# Designing a minibinder against a Catenulispora TetR-like C-terminal domain-containing protein

Target sequence: TIPDPFTALVAELTDFQRGVSRPGRLSLVGTMLQENTDPQVQQRYQARVIHPRRHRITAILQAAQALGQIDHDADLTLAVPMCTGTWYGRALAGDPIPTDWPTRTATLVWRALGGEAREAQS

Starting binder: SLDRLRKSIKRIAKELHEIFDSSDDPEIRTRGQAKLDALMSRVDEDDDDVLDAILDALIAAVEELFQ

Co-folded model of the target and the binder:
């Protein structure tokens, strides 16, 4: 079970930020998205790299729904990609990504899904 | 096509080479590049099973880079 979904989401996004921010990783993401990239490459990349984290985020938000911390009918189809998408949006614009991005993103996601702002436990 | 897959594999390998080359850890630079060279030694073969195996190994390496 996931007894503190907000803290779990902050931890998941912290791990995401650490991994994707290392040199060359964003360029790899770009290579996987090129129009001429073979679909087998894209599918395996998505299955091995992208989908497992999205699965964990889905489980976290479902636990939050079950605990009543966000609306039980919240739209997780779009909420899940919102979690990592704010990182990519800043990166594409050339904007700095704050070190507290994981907490600020989780806070925005909670508010968007009908929850209250929470404080991640350390 | 096999040609499109081969080109995609080569692009990934180039990215991995640059990542390994830039690493502060000399073991990662040496071992990563040696493994990559060994995998890519067969990339020009006209054999989809060979290319499939190379792709599996490259994606496993990519997965580790995001962990």
């Amino acid at each position: 079970t996931i007894p503190d979904p907000f803290t779990a989401l902050v931890a998941e996004l912290t791990d995401f930020q650490r991994g994707v921010s290392r040199p060359g990783r964003l360029s790899l993401v770009g290579t996987m998205l090129q129009e001429n990239t073979d679909p087998q490459v894209q599918q395996r990349y998505q299955a091995r790299v992208i989908h497992p984290r999205r699965h964990r985020i889905t489980a976290i938000l479902q636990a939050a729904q079950a605990l009543g911390q966000i609306d039980h009918d919240a739209d997780l189809t779009l909420a899940v990609p919102m979690c990592t998408g704010t990182w990519y949006g800043r990166a594409l614009a050339g904007d700095p990504i704050p070190t507290d991005w994981p907490t600020r993103t989780a806070t925005l996601v909670w508010r968007a899904l009908g929850g209250e702002a929470r404080e991640a436990q350390s | 096509s096999l040609d499109r897959l081969r080109k995609s594999i080569k692009r990934i390998a180039k990215e991995l080479h640059e990542i390994f080359d830039s690493s502060d850890d000399p073991e990662i630079r040496t071992r990563g590049q040696a493994k990559l060279d060994a995998l890519m030694s067969r990339v020009d073969e006209d054999d989809d099973d060979v290319l499939d195996a190379i792709l599996d190994a490259l994606i496993a390496a990519v997965e580790e880079l995001f962990q």

Each effect reported here rests on a computed assessment of a predicted structure, and neither structures nor outcomes are measured.

## Trial 1: glutamine in place of Arg11 and Ile59, glutamate in place of Gln67

Against the starting binder, our initial reference, these replacements are predicted to be deleterious. Binder position 11 loses its hydrogen bonds to target Gln34 and Asn36. Gln59 hydrogen-bonds to the target's Val41 backbone but gives up packing against Arg48. The reference stays.

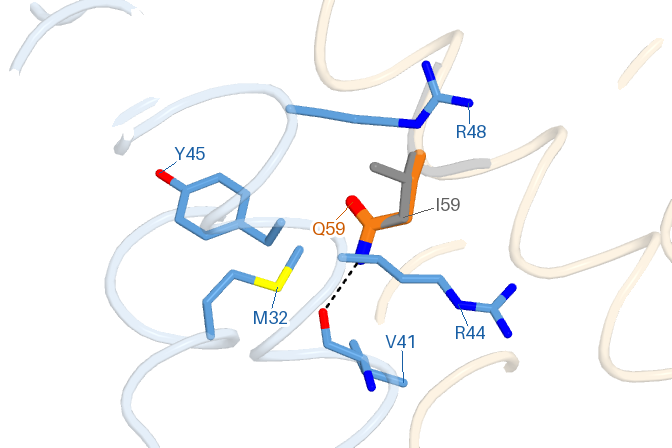
Glutamine (orange) in place of Ile59 (gray), with target Val41, Arg44, Tyr45 and Arg48 (blue). The close-ups each come from a single predicted structure, whose polar contacts are dashed; the text counts only contacts that most of the models share.

## Trial 2: tyrosine in place of Ile19, alanine in place of Leu55, aspartate in place of Leu65

The predicted effect is strongly negative, and the binder cannot be placed reliably. Tyrosine may crowd target Gly24 and Leu28, while alanine probably cannot fill Leu55's space against target Gln40, Val41 and Arg44.

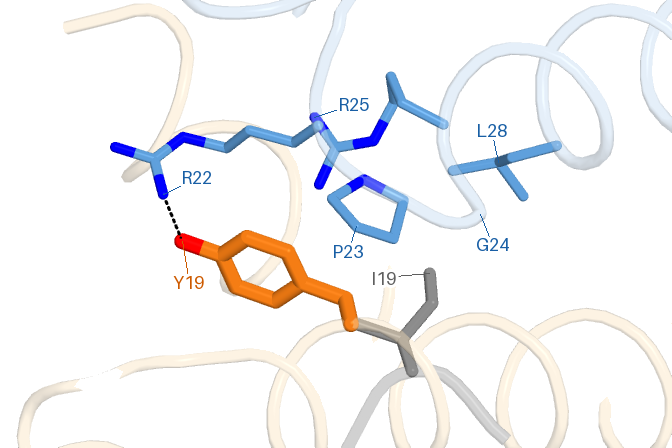
Tyrosine in place of Ile19, with target Gly24, Arg25 and Leu28.

## Trial 3: phenylalanine in place of Arg4, glutamine in place of Asp56, alanine in place of Ile59

This set is expected to reduce affinity sharply. Phe4 rests on the target's Asn36–Asp38 loop without arginine's hydrogen bonds. Target Arg44 loses both the Asp56 salt bridge and Ile59's packing, plausibly a costly combination.

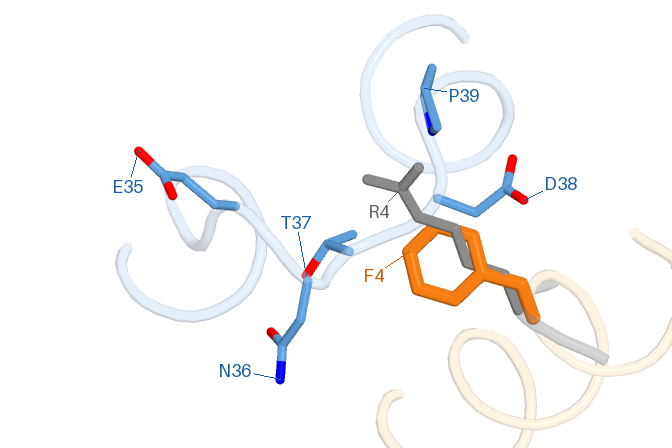
Phenylalanine in place of Arg4, with target Glu35 through Pro39.

## Trial 4: leucine in place of Ile9, valine in place of Ile12, aspartate in place of Leu65

Together these are predicted to be neutral, so the reference stands. Asp65 trades packing for salt bridges to target Arg22 and Arg25. Val12 keeps target Met32 but loses Val41, which Leu9 only brushes. Gains and losses may cancel.

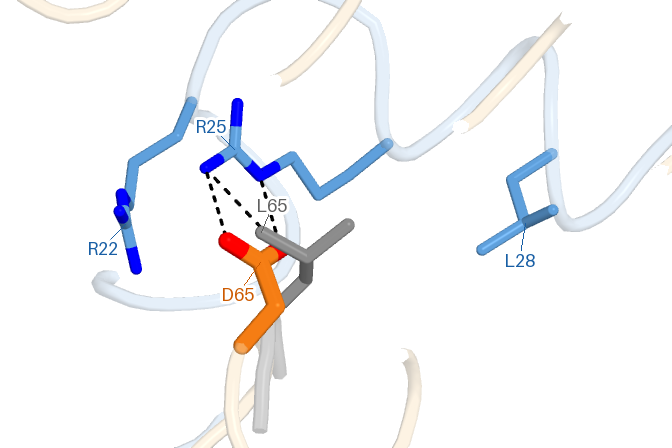
Aspartate in place of Leu65, with target Arg22, Arg25 and Leu28.

## Trial 5: histidine in place of Glu15, glutamine in place of Ile19, aspartate in place of Val62

These replacements are expected to hurt badly, leaving the binding mode uncertain. Glu15 normally hydrogen-bonds to target Ser27 and Thr31. Val62 sits against target Leu28, Met32 and Tyr45, where burying a carboxylate is probably expensive.

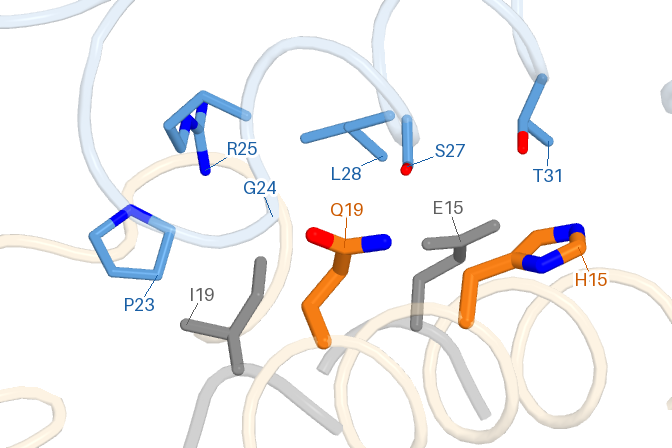
Histidine in place of Glu15 and glutamine in place of Ile19, with target Gly24, Ser27, Leu28 and Thr31.

## Trial 6: proline in place of Glu15, leucine in place of Ile19, methionine in place of Leu65

A large loss of affinity is predicted. Proline drops the hydrogen bonds to target Ser27 and Thr31 and may distort the binder's first helix, whose Ile12 shifts off target Met32 and Val41. Leu19 loses target Leu28, and Met65 loses target Arg25.

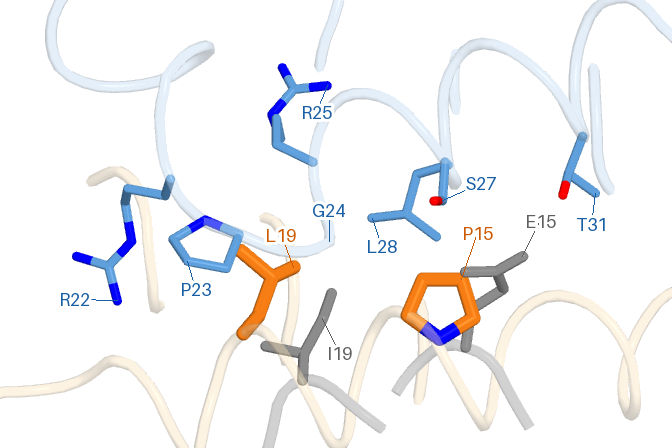
Proline in place of Glu15 and leucine in place of Ile19, with target Gly24, Ser27, Leu28 and Thr31.

## Trial 7: glutamate in place of Asp52 and Asp56, tyrosine in place of Leu65

The combination is predicted to be highly deleterious. Glu56 pairs with target Arg44 and Arg48, but Glu52 loses its Arg44 salt bridge, so preserving charge does not guarantee the contact. Tyr65 engages target Arg22 instead of Arg25, and binder Phe66 leaves target Val20.

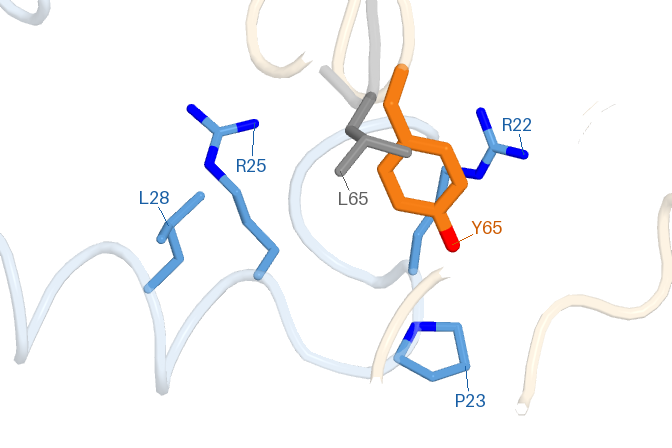
Tyrosine in place of Leu65, with target Arg22, Arg25 and Leu28.

## Trial 8: serine in place of Arg4, arginine in place of Lys7, valine in place of Leu65

These are predicted to be beneficial, and all three enter the reference. Ser4 hydrogen-bonds to target Asp38, replacing arginine's bonds to the neighbouring backbone, while Arg7 makes no lasting contact. Val65's backbone now hydrogen-bonds to target Arg22 as well as Arg25. A compact side chain may ease that approach, though no replacement is tested alone.

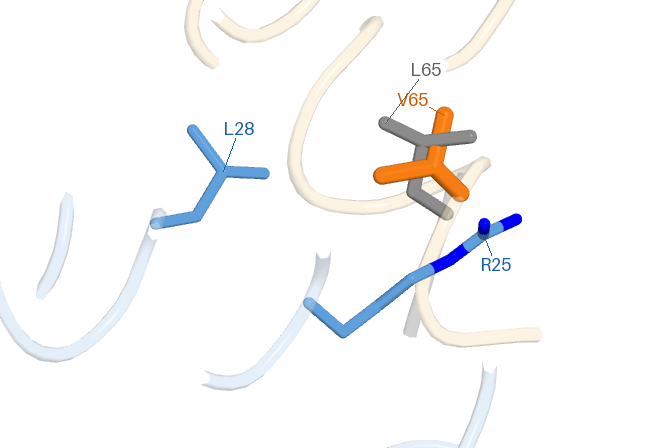
Valine in place of Leu65, with target Arg25 and Leu28.

## Trial 9: tyrosine in place of Ser1, glutamate in place of Arg11, isoleucine in place of Phe66

Against the new reference, the predicted effect is strongly negative. Phe66 spans target Val20, Arg25, Leu28 and Val29, whereas isoleucine reaches only Leu28. Glu11 loses the hydrogen bonds to target Asn36 and Thr37, and Tyr1 finds no stable partner.

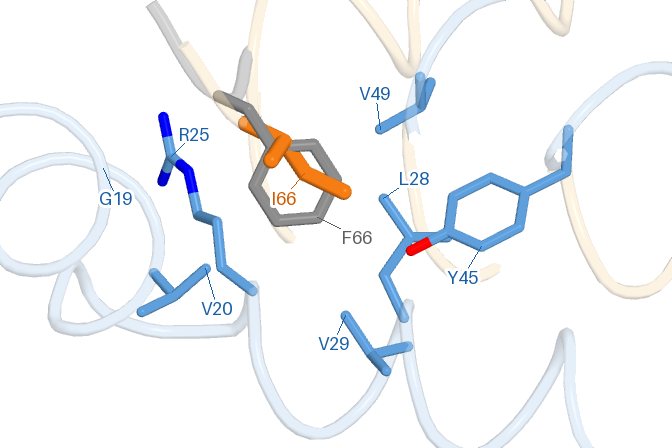
Isoleucine in place of Phe66, with target Val20, Arg25, Leu28 and Val29.

## Trial 10: leucine in place of Ser8, asparagine in place of Ala60, tyrosine in place of Phe66

Affinity is expected to fall steeply, and no dependable complex emerges. Leucine's side chain cannot reproduce Ser8's hydrogen bond to the target's Asp38 backbone, and tyrosine's hydroxyl may sit poorly in Phe66's largely nonpolar site.

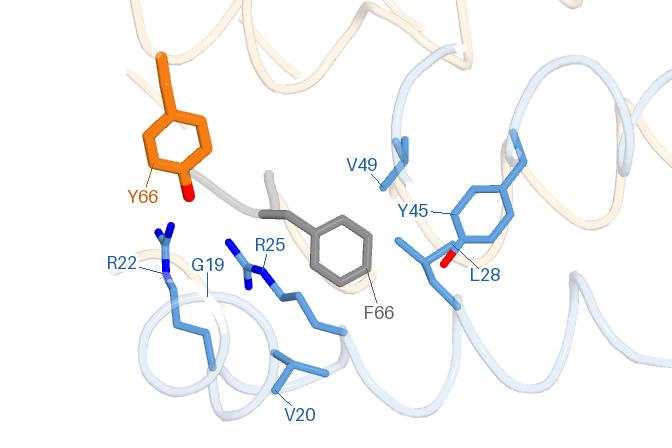
Tyrosine in place of Phe66, overlaid on the earlier design's pose, with target Val20, Arg25 and Leu28.

## Trial 11: alanine in place of Ser1, serine in place of Leu5, valine in place of Ile19

This trio is expected to hurt considerably. Ser5 adds a hydrogen bond to target Asp38 but loses packing on Asp38 and Gln40. The shorter Val19 touches target Pro23 and Gly24 while losing Arg25 and Leu28. The binder's first helix appears less well seated.

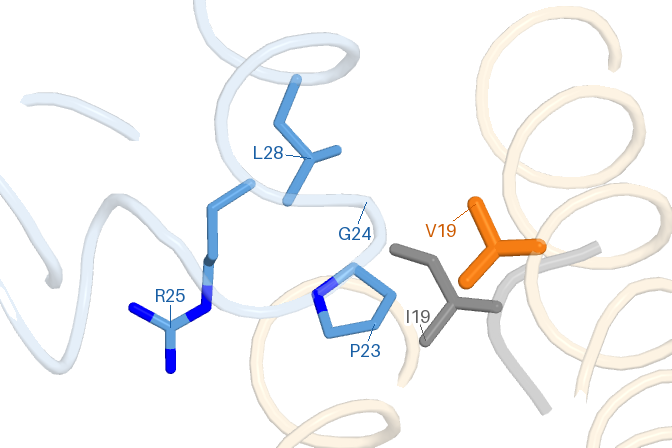
Valine in place of Ile19, with target Pro23, Gly24, Arg25 and Leu28.

## Trial 12: threonine in place of Ser4, phenylalanine in place of Leu55, proline in place of Val65

The prediction is markedly negative, with the binder's position unresolved. Phenylalanine may be too bulky against target Gln40, Val41 and Arg44, and proline may disturb the helical backbone that bonds to target Arg22 and Arg25.

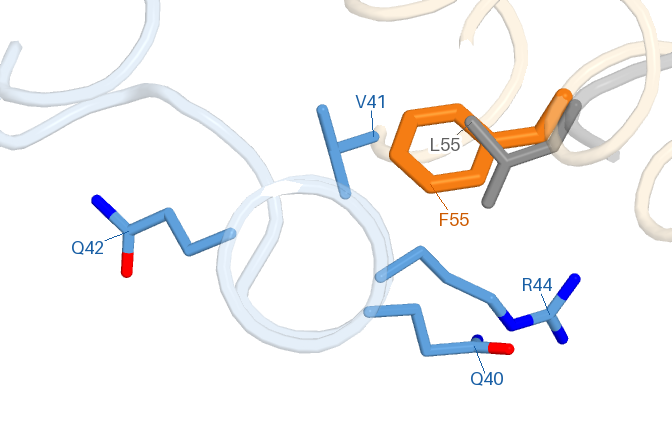
Phenylalanine in place of Leu55, overlaid on the earlier design's pose, with target Gln40, Val41 and Arg44.

## Trial 13: valine in place of Ile12 and Ile54, methionine in place of Ser23

These replacements are expected to enhance affinity, and all join the reference. Val12 retains target Met32 and releases Val41, Met23 only grazes target Arg22 and Arg25, and Val54 has no steady partner on the target. The contacts do not explain the gain.

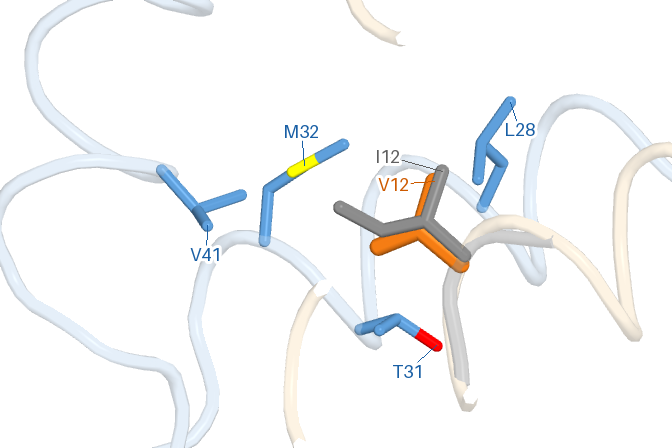
Valine in place of Ile12, with target Leu28, Thr31, Met32 and Val41.

## Trial 14: arginine in place of Ser4, asparagine in place of Leu5, glutamate in place of Asp52

Relative to the updated reference, this is predicted to be deleterious. Arg4 regains hydrogen bonds to the target's Glu35 and Asn36 backbone, but Asn5 loses packing on target Gln40. Glu52 keeps the salt bridge to target Arg44, while binder Asp56 loses its own.

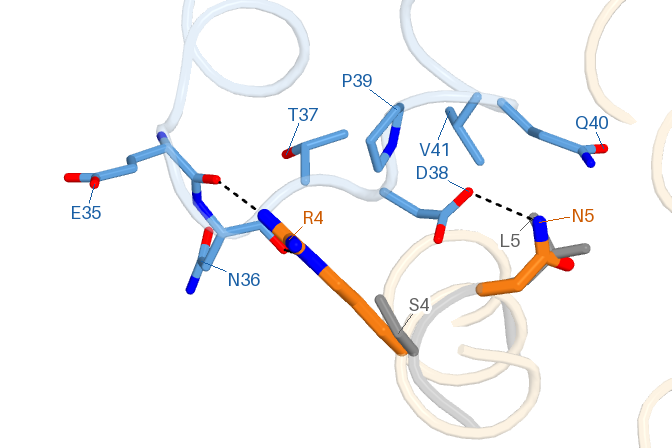
Arginine in place of Ser4 and asparagine in place of Leu5, with target Glu35 through Val41.

## Trial 15: alanine in place of Ser8, histidine in place of Arg11, leucine in place of Val12

The predicted effect is severely negative, and the docking is too uncertain to interpret. Alanine removes the hydroxyl that bonds to target Asp38, and histidine may fall short of target Asn36 and Thr37. Leucine's fit against target Met32 is unknown.

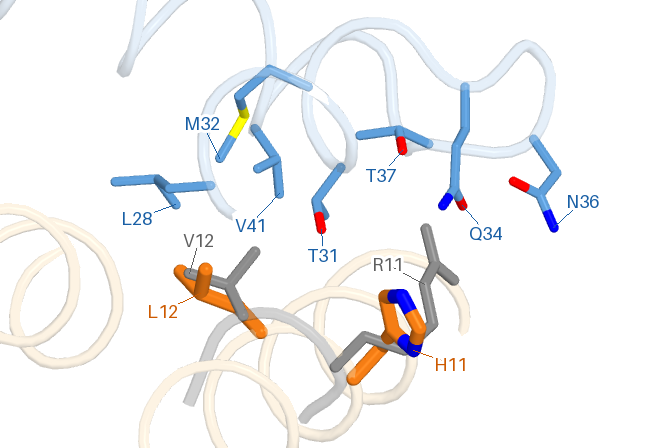
Histidine in place of Arg11 and leucine in place of Val12, with target Met32, Asn36 and Thr37.

## Trial 16: isoleucine in place of Glu15, valine in place of Ile19, alanine in place of Phe66

This set is expected to reduce affinity greatly. Ile15 packs against target Ser27, Leu28 and Thr31 without glutamate's hydrogen bonds, and Val19 keeps only target Gly24. Ala66 makes just glancing contacts, probably leaving the ring's site unfilled.

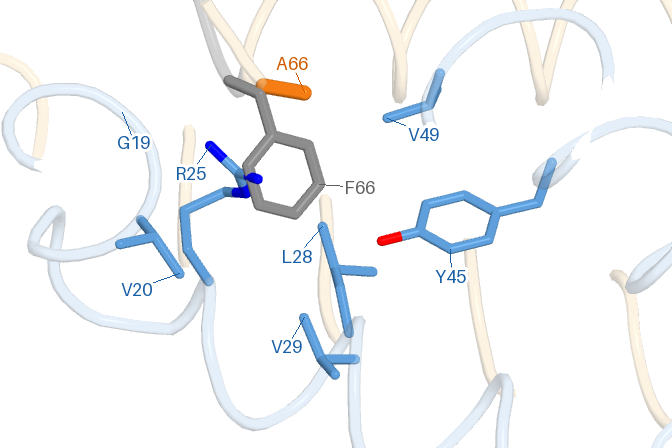
Alanine in place of Phe66, with target Val20, Arg25, Leu28 and Val29.

## Trial 17: tyrosine in place of Arg11, phenylalanine in place of Glu63, valine in place of Phe66

These are predicted to be strongly deleterious. Tyr11 trades its loop hydrogen bonds for packing on target Thr31, and Phe63 trades the salt bridge to target Arg48 for packing on Arg48 and Val49. Val66 reaches only target Val49. The new nonpolar contacts apparently cannot compensate.

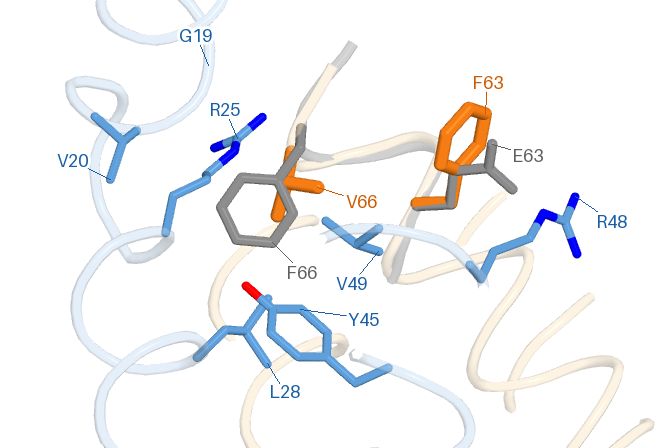
Valine in place of Phe66 and phenylalanine in place of Glu63, with target Leu28, Arg48 and Val49.

## Trial 18: aspartate in place of Ser8, asparagine in place of Asp52 and Phe66

These replacements are expected to hurt substantially, and no trustworthy arrangement is found. Asp8 would put like charge beside target Asp38, Asn52 cannot form a salt bridge with target Arg44, and Asn66 offers a small amide where an aromatic ring packed.

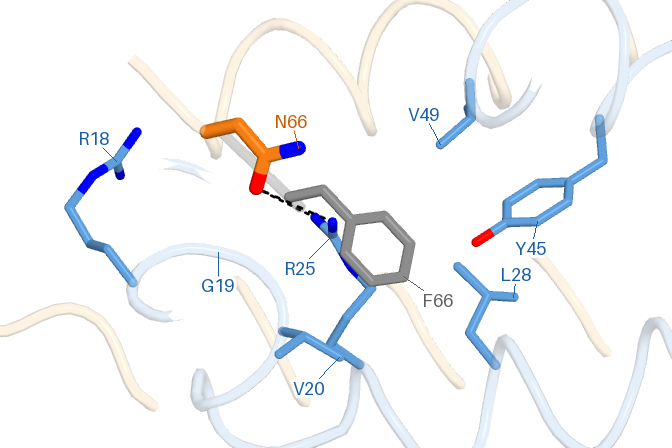
Asparagine in place of Phe66, with target Val20, Arg25 and Leu28.

## What the target wants from a binder

The best design is the reference from trial 13, carrying Ser4, Arg7, Val12, Met23, Val54 and Val65. Its interface is confidently modelled, and it is predicted to bind better than the starting binder.

Final binder: SLDSLRRSIKRVAKELHEIFDSMDDPEIRTRGQAKLDALMSRVDEDDDDVLDAVLDALIAAVEEVFQ

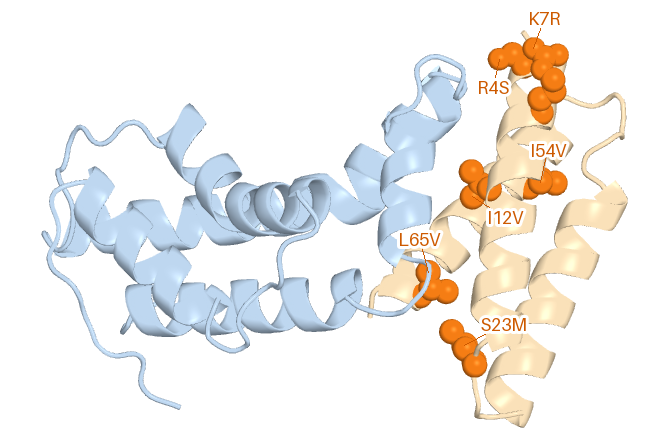
The final complex, with the target pale blue, the binder pale orange and side chains that differ from the start as orange spheres.

Because replacements come in groups, preferences at single positions are inferences. The predictions favor a nonpolar centre, with binder Phe66 against target Val20, Arg25, Leu28 and Val29; every set replacing that ring fares much worse. Medium aliphatic side chains complete it: binder Val12 and Val62 on target Met32, Ile19 on target Gly24 and Arg25, and Leu55 and Ile59 along the target helix bearing Arg44.

Around this centre, they favor matched polar groups. Binder Ser4 and Ser8 hydrogen-bond to target Asp38, with binder Leu5 packed alongside. Binder Arg11 reaches target Asn36 and Thr37, and binder Glu15 reaches target Ser27 and Thr31. The binder's Asp52, Asp56 and Glu63 pair with target Arg44 and Arg48. At binder position 65, whose backbone meets target Arg22 and Arg25, valine is favored and aspartate appears tolerable.

The predictions argue against proline in the contacting helices, polar groups in the nonpolar centre, enlarging or shrinking binder Ile19 and Leu55, and trading established hydrogen bonds or salt bridges for extra packing.